# Antibody variants against sirohydrochlorin cobaltochelatase

Target, sirohydrochlorin cobaltochelatase from Betaproteobacteria: MKTRAIVLFAHGARDPRWAEPFNKITERLQSVLIDEEVRLCFLELMKPSLTDTVADIAYLGFKEITIVPLFMAQGGHLREDLPKILAQLREHHPEVKFHQTSAIGDAPELLDAIAQWVINTTRS

Starting antibody Fv, with heavy (HC) and light (LC) chains each numbered sequentially: VH: EVQLQQSGAELVRPGALVKLSCKASGFRRNYAYMHWVKQRPEQGLEWIGRIITLRGDTIYDPKFQGKASITADTSSNTAYLQLSSLTSEDTAVYYCARSKYWNSDYRLDYWGQGTSVTVSS VL: DIQMTQSPASLSVSVGETVTITCRASENIDYYIAWYQQKQGKSPQLLVYAASNLADGVPSRFSGSGSGTQYSLKINSLQSEDFGNYYCQHVYSDPPYTFGGGTKLEIK

The predicted pose of the binder on its target:
């Protein structure tokens, strides 16, 4: 029985094509993480929201939720909005243990991969 | 693999009621938007409505208010379309189709095989 | 409610030709459009979503484009297996998520 969920959290945009890379990441993760629930949600402009996603996962009986911010930088949105949203989620869902990772832009292995991709693409 | 298996063909009388089923299997998730679509003989597609299968929240095209009722049973991964007060205008093939919860564009990526409903006196 | 006007209603073309089907929305739908193919006696199948993204397994001879209220599905180098009906659908904002009237593609 699944008790853990991974929630990928991205900014969102009006144009649905903006979300396609995130859809692909989600699908790849789901193909590997067969014992965990993987969801994608957005801060604004796109559905579903983080609040709605957590409500659904909690309704399904999940006890542990890890939020993974898919942001390159911890701008004002992450520093100010996310902590407030998390505080409300903890209050409304006391039965759930919430974890938050750093944003993907803070991951050294991701930064190295991006730099290498730039080098490779610009050398020819 | 995701599969949507619909119930068999229905031959019914005017004024009757029919309940069609759509069972989802092969899902890694039991969580989706299920849509119903009508297609009269040699005509186009008409969107009837959709349900969020987990919560039971429904929305209908106003043209089908009072005609169609969409429900779901999460324990069996089955969605239902009930059609009431049947007339000849209801003779059609009815499809169920799924959209994923996390795709904000509600694309219908999986379709059932369709259920033929024939209303004749 | 958003109306989708699809044209042409039918089209008869030879294998190898290029076909363009268009849909006009009664108001801006911001790329929230999908295209479906329905072969005789079969269920519809997703071809294109979000205006220009090909669904998995769809041949690259299919493409979608457009913005605002005007969208198109293009089939390059038509193959005999491409005949059938094509439908656009908007999925913008609030339902109803209406379909275009359809295009019957006949191979001659």
């Amino acid at each position: 029985m699944k008790t853990r969920a991974i929630v990928l959290f991205a900014h969102g945009a009006r144009d649905p094509r903006w979300a396609e890379p995130f859809n692909k990441i989600t699908e790849r993760l789901q193909s590997v993480l067969i014992d965990e629930e993987v969801r994608l949600c957005f801060l604004e402009l796109m559905k579903p929201s983080l609040t709605d996603t957590v409500a659904d996962i909690a309704y399904l009986g999940f006890k542990e939720i890890t939020i993974v911010p898919l942001f390159m930088a911890q701008g004002g949105h992450l520093r100010e909005d996310l902590p407030k949203i998390l505080a409300q989620l903890r209050e409304h869902h006391p039965e759930v243990k919430f974890h938050q990772t750093s944003a993907i832009g803070d991951a050294p292995e991701l930064l190295d991969a991006i730099a290498q991709w730039v080098i490779n693409t610009t050398r020819s | 693999e995701v599969q949507l298996q619909q119930s068999g063909a229905e031959l019914v009388r005017p004024g009757a009621l029919v309940k069609l089923s759509c069972k989802a299997s092969g899902f890694r998730r039991n969580y989706a938007y299920m849509h119903w679509v009508k297609q009269r003989p040699e005509q186009g597609l008409e969107w009837i409505g959709r349900i969020i299968t987990l919560r039971g929240d429904t929305i209908y095209d106003p043209k089908f208010q009072g005609k169609a009722s969409i429900t779901a049973d999460t324990s069996s991964n089955t969605a239902y379309l009930q059609l009431s007060s049947l007339t000849s205008e209801d003779t059609a093939v009815y499809y169920c189709a799924r959209s994923k919860y996390w795709n904000s564009d509600y694309r219908l990526d999986y379709w059932g095989q369709g259920t033929s409903v024939t209303v004749s006196s | 409610d958003i109306q989708m006007t699809q044209s042409p209603a039918s089209l008869s073309v030879s294998v190898g030709e290029t076909v363009t089907i268009t849909c006009r929305a009664s108001e801006n739908i911001d790329y929230y459009i999908a295209w479906y193919q329905q072969k005789q006696g079969k269920s519809p199948q997703l071809l294109v979503y979000a205006a220009s993204n090909l669904a998995d397994g769809v041949p690259s001879r299919f493409s979608g484009s457009g913005s605002g209220t005007q969208y198109s599905l293009k089939i390059n180098s038509l193959q005999s297996e491409d005949f059938g009906n094509y439908y656009c659908q908007h999925v913008y904002s609030d339902p109803p998520y209406t379909f275009g009237g359809g295009t019957k593609l006949e191979i001659k």

All structures and binding effects here are computed, and only experiments could confirm them.

## Trial 1

Q: What does LC Asn53→Leu do in CDR-L2?

A: Predicted binding is stronger, and the mutation is kept. Asparagine only grazes target Arg17 and Glu20, whereas leucine packs against both, probably using the nonpolar stems of these charged helix residues. Elsewhere, HC Arg55 gains packing with target Asp56, and HC Asn103 loses its hydrogen bond to target Asn23.

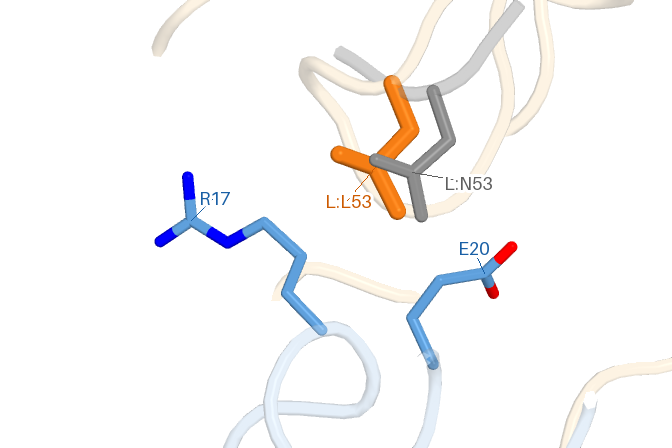
LC Asn53→Leu beside target Arg17 and Glu20, with the old side chain gray, the new one orange and target residues blue. Only one of the repeated predictions is pictured each time, with dashes for its possible hydrogen bonds; the text follows the consensus of the predictions, so the two can differ.

## Trial 2

Q: How does LC Tyr32→Phe + LC Asp94→Ala fare?

A: The pair is predicted to bind more weakly than the best design so far and is dropped. In CDR-L1, phenylalanine rests on target Pro16 as tyrosine does, but in CDR-L3, alanine gives up a salt bridge to target Lys47. That loss is a plausible cause, though neither mutation is tested alone.

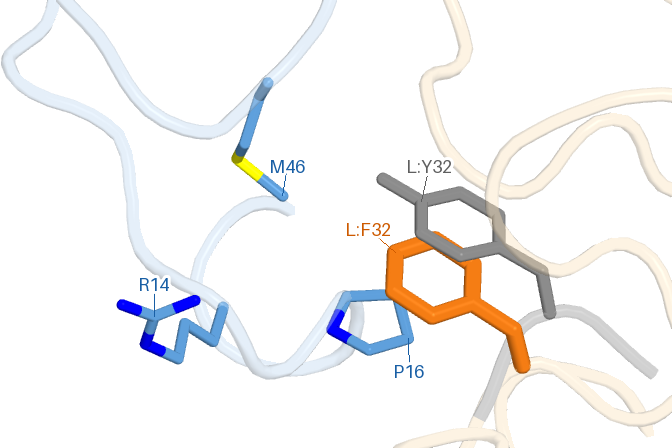
LC Tyr32→Phe with target Arg14, Pro16 and Met46.

## Trial 3

Q: What follows from HC Ser104→Leu in CDR-H3?

A: Predicted binding is about the same, so serine stays. Serine brushes target Met46 and Lys47, and leucine merely brushes target Asn23, apparently finding little surface to bury. Nearby, HC Tyr101 trades packing on target Arg39 for contacts with target Asn23 and Glu27.

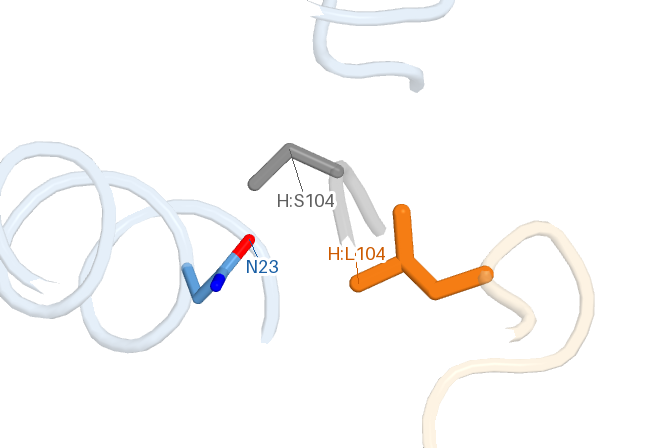
HC Ser104→Leu near target Asn23, with the old binder laid onto the new pose.

## Trial 4

Q: What happens with LC Ser52→Tyr in CDR-L2?

A: Predicted binding is weaker, and serine is retained. Its hydrogen bond to target Arg17 gives way to ring packing, while LC Tyr31 and LC Tyr49 stop packing against target Arg17 and Glu20, respectively. The bulky ring may disturb its neighbours where a small hydroxyl fits.

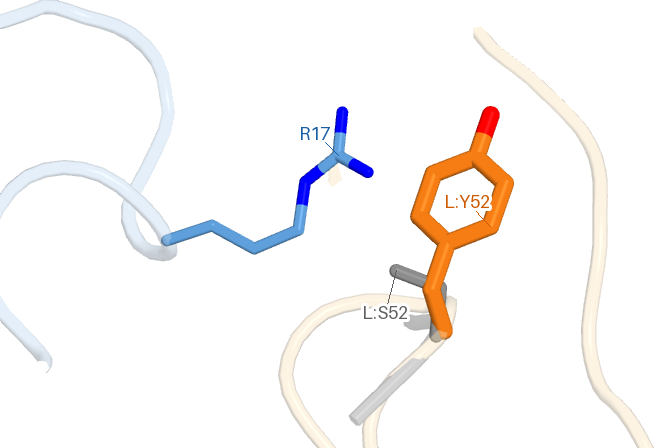
LC Ser52→Tyr beside target Arg17.

## Trial 5

Q: How does the design respond to HC Trp102→Ser in CDR-H3?

A: There is little change in predicted binding, so tryptophan remains. Its packing against target Gln30 disappears, and serine makes no lasting contact. New contacts may compensate: HC Arg28 settles against that glutamine, and HC Arg29 hydrogen-bonds to the backbone of target Val38.

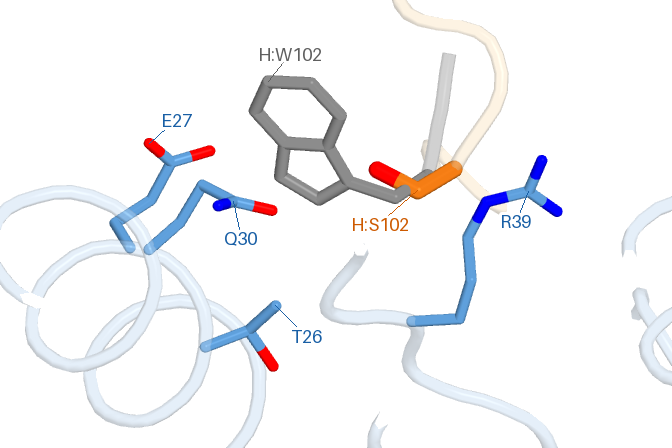
HC Trp102→Ser with target Thr26, Glu27, Gln30 and Arg39.

## Trial 6

Q: What is the effect of HC Asn103→Glu in CDR-H3?

A: The variant is predicted to bind about as tightly and is not adopted. Asparagine has no stable contact in the best design so far, and glutamate only skims target Asn23 and Lys47. Its added charge seems to find no firm partner.

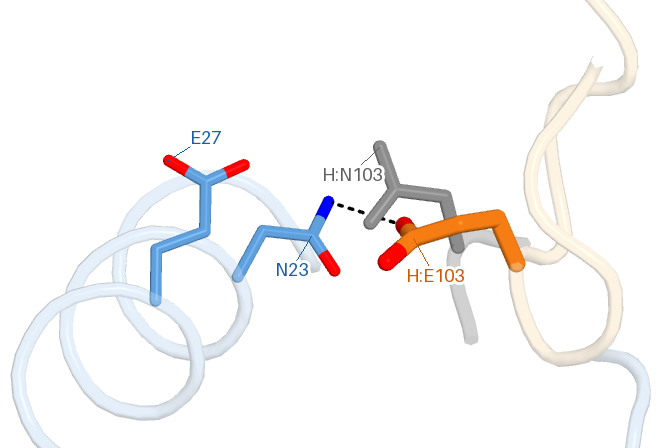
HC Asn103→Glu near target Asn23 and Glu27.

## Trial 7

Q: What comes of LC Tyr32→Ile + LC Leu53→Glu?

A: Predicted binding is far weaker, and both are discarded. The complex cannot be modelled reliably, so the new contacts are unknown. Isoleucine removes the ring lying against target Pro16, while glutamate replaces leucine's nonpolar packing with a charge that target Glu20 could repel. Either or both might be responsible.

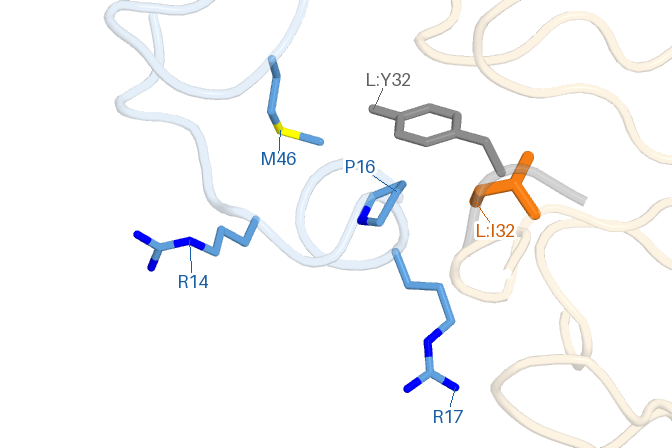
LC Tyr32→Ile with target Arg14, Pro16, Arg17 and Met46.

## Trial 8

Q: How does HC Trp102→Tyr compare?

A: Predicted binding stays roughly level, and tryptophan is kept. The smaller ring packs against target Thr26 instead of Gln30. Since serine also fares similarly, this CDR-H3 position does not appear to depend on an aromatic side chain.

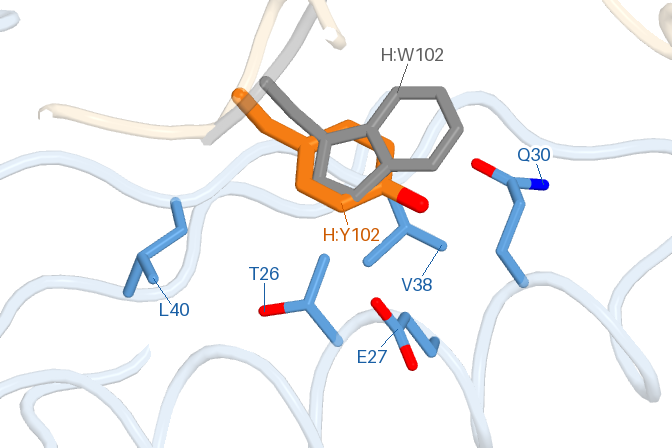
HC Trp102→Tyr among target Thr26, Glu27, Gln30, Val38 and Leu40.

## Trial 9

Q: What does HC Tyr101→Glu + LC Tyr31→Gly do?

A: The pair is predicted to bind more tightly, and both are carried forward. In CDR-H3, tyrosine packs against target Arg39 and hydrogen-bonds to target Asp56; glutamate instead bonds to target Asn23, despite lying near the like-charged target Glu27. In CDR-L1, packing across target Asp15, Pro16 and Arg17 shrinks to a faint touch on the proline.

The binder also shifts, with HC Arg28 packing against target Gln30 and HC Arg29 hydrogen-bonding to it. Removing two rings may allow a better overall fit, but neither mutation can take the credit alone.

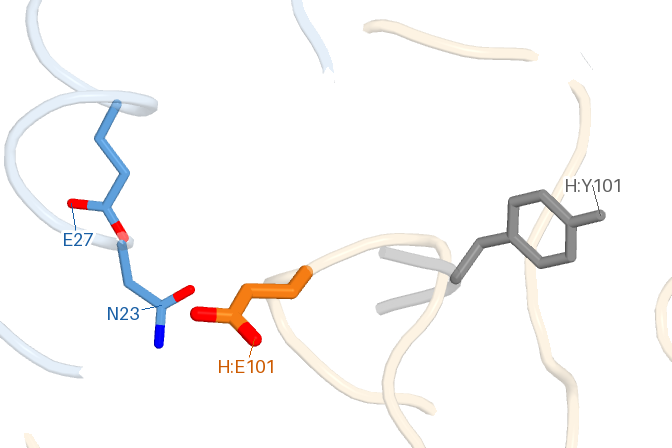
HC Tyr101→Glu near target Asn23 and Glu27, with the old binder laid onto the new pose.

## Trial 10

Q: What about LC Gly31→Ala in CDR-L1?

A: Predicted binding is essentially unchanged, so glycine stays. The added methyl group turns a light touch on target Pro16 into packing. That gain may be offset by lost hydrogen bonds from HC Tyr31 to target Glu37 and from HC Glu101 to target Asn23.

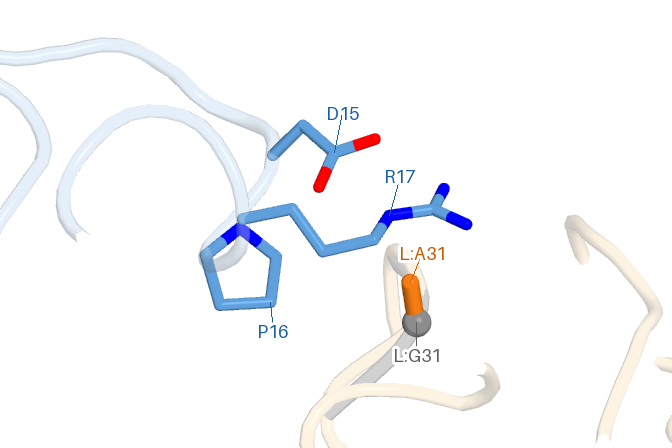
LC Gly31→Ala beside target Asp15, Pro16 and Arg17.

## Trial 11

Q: How does HC Arg55→Phe in CDR-H2 fare?

A: It is predicted to bind far more weakly and is rejected. Arginine forms a salt bridge with target Asp56, packs against target Ala55 and hydrogen-bonds to that alanine's backbone. Phenylalanine can supply neither polar interaction, a likely explanation, although the variant yields no dependable structure to inspect.

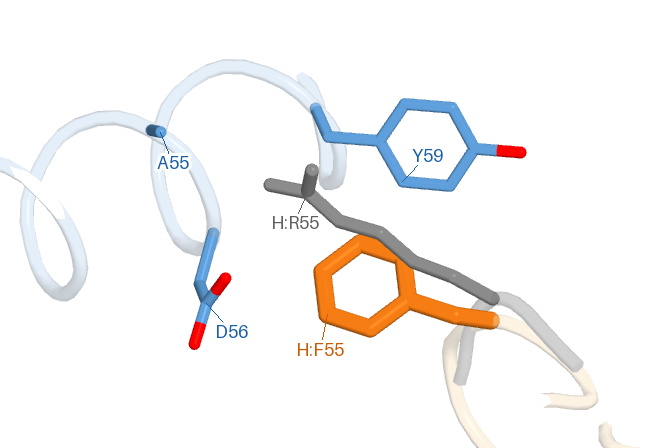
HC Arg55→Phe with target Ala55, Asp56 and Tyr59.

## Trial 12

Q: What happens with HC Arg55→Lys?

A: Predicted binding holds about steady, and arginine remains. Lysine preserves the salt bridge to target Asp56 and exchanges the contacts with target Ala55 for packing against target Tyr59. Set beside the phenylalanine result, this suggests that positive charge is what matters here.

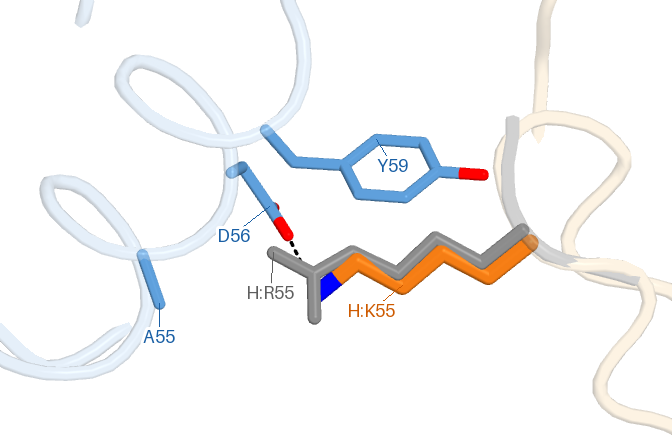
HC Arg55→Lys with target Ala55, Asp56 and Tyr59.

## Trial 13

Q: What is the effect of LC Ala50→Leu + LC Leu53→Pro in CDR-L2?

A: Predicted binding is much weaker, so the pair is dropped. Beforehand, LC Ala50 sits against target Pro16 and LC Leu53 against target Arg17 and Glu20; afterwards, the binder cannot be placed with confidence. Leucine may crowd alanine's space, and proline may distort the loop, but their effects cannot be separated.

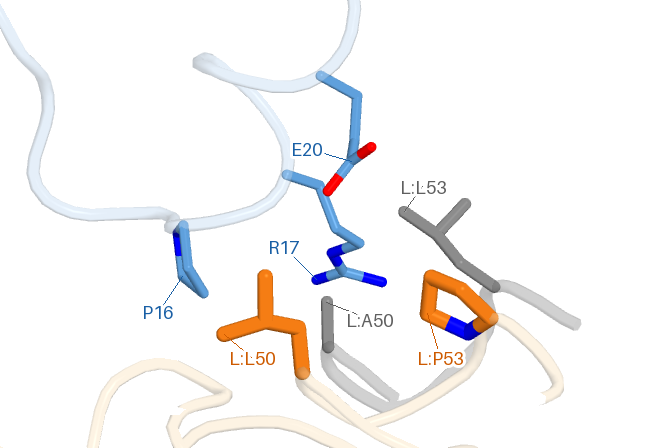
LC Ala50→Leu + LC Leu53→Pro near target Pro16, Arg17 and Glu20.

## Trial 14

Q: What follows from HC Arg29→Asn in CDR-H1?

A: The variant is predicted to bind more weakly, and arginine stays. Although close to the positive target Arg39, arginine forms a salt bridge with target Glu37 and hydrogen-bonds to target Gln30 and the target Val38 backbone. The shorter, neutral asparagine hardly reaches target Glu37 and Arg39. The hydrogen bonds lost harmlessly in trial 10 vanish here too, so arginine's own contacts probably explain the difference.

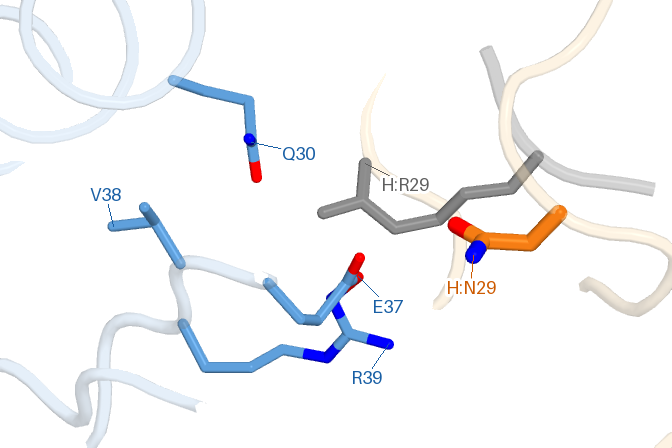
HC Arg29→Asn with target Gln30, Glu37, Val38 and Arg39.

## Trial 15

Q: What does HC Ile52→Tyr do in CDR-H2?

A: Predicted binding is stronger, and tyrosine is adopted. Isoleucine makes no persistent contact, whereas tyrosine both packs against target Asp56 and hydrogen-bonds to it. Its longer reach and hydroxyl group appear to suit this acidic helix residue.

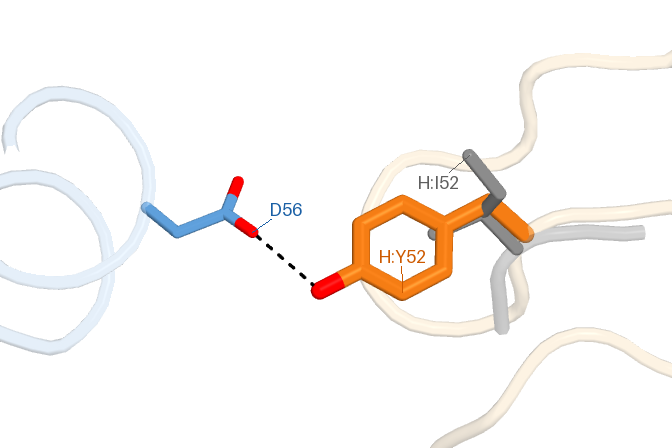
HC Ile52→Tyr beside target Asp56.

## The best design and what the target wants

The best design overall carries HC Ile52→Tyr + HC Tyr101→Glu + LC Tyr31→Gly + LC Asn53→Leu. It is predicted to bind far more tightly than the start, with moderate confidence in the modelled interface.

Its sequence: VH: EVQLQQSGAELVRPGALVKLSCKASGFRRNYAYMHWVKQRPEQGLEWIGRIYTLRGDTIYDPKFQGKASITADTSSNTAYLQLSSLTSEDTAVYYCARSKEWNSDYRLDYWGQGTSVTVSS VL: DIQMTQSPASLSVSVGETVTITCRASENIDGYIAWYQQKQGKSPQLLVYAASLLADGVPSRFSGSGSGTQYSLKINSLQSEDFGNYYCQHVYSDPPYTFGGGTKLEIK

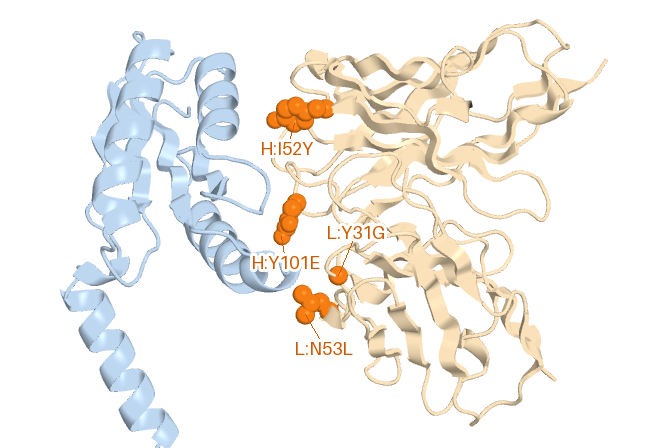
The whole final complex, with the target pale blue, the binder pale orange and side chains that differ from the start as orange spheres.

Around target Asp56, the predictions favor tyrosine at HC 52 and a positive side chain, arginine or lysine, at HC 55. They also favor a long, positive arginine at HC 29, reaching target Gln30, Glu37 and Val38. HC Tyr31 and HC Leu54 both pack against target Leu60, but neither is varied.

Along the target helix bearing Pro16, Arg17 and Glu20, the predictions favor nonpolar leucine at LC 53 and small, hydrogen-bonding serine at LC 52. Glycine or alanine suits LC 31 alongside HC Glu101, though the benefit is seen only in combination. HC 102 to 104 tolerate the substitutions tried, all made before the shift in trial 9.

The predictions argue against phenylalanine at HC 55, asparagine at HC 29 and a bulky ring at LC 52. They also favor leaving LC Tyr32, LC Ala50 and LC Asp94 alone and avoiding glutamate or proline at LC 53, although those cautions rest on paired mutations.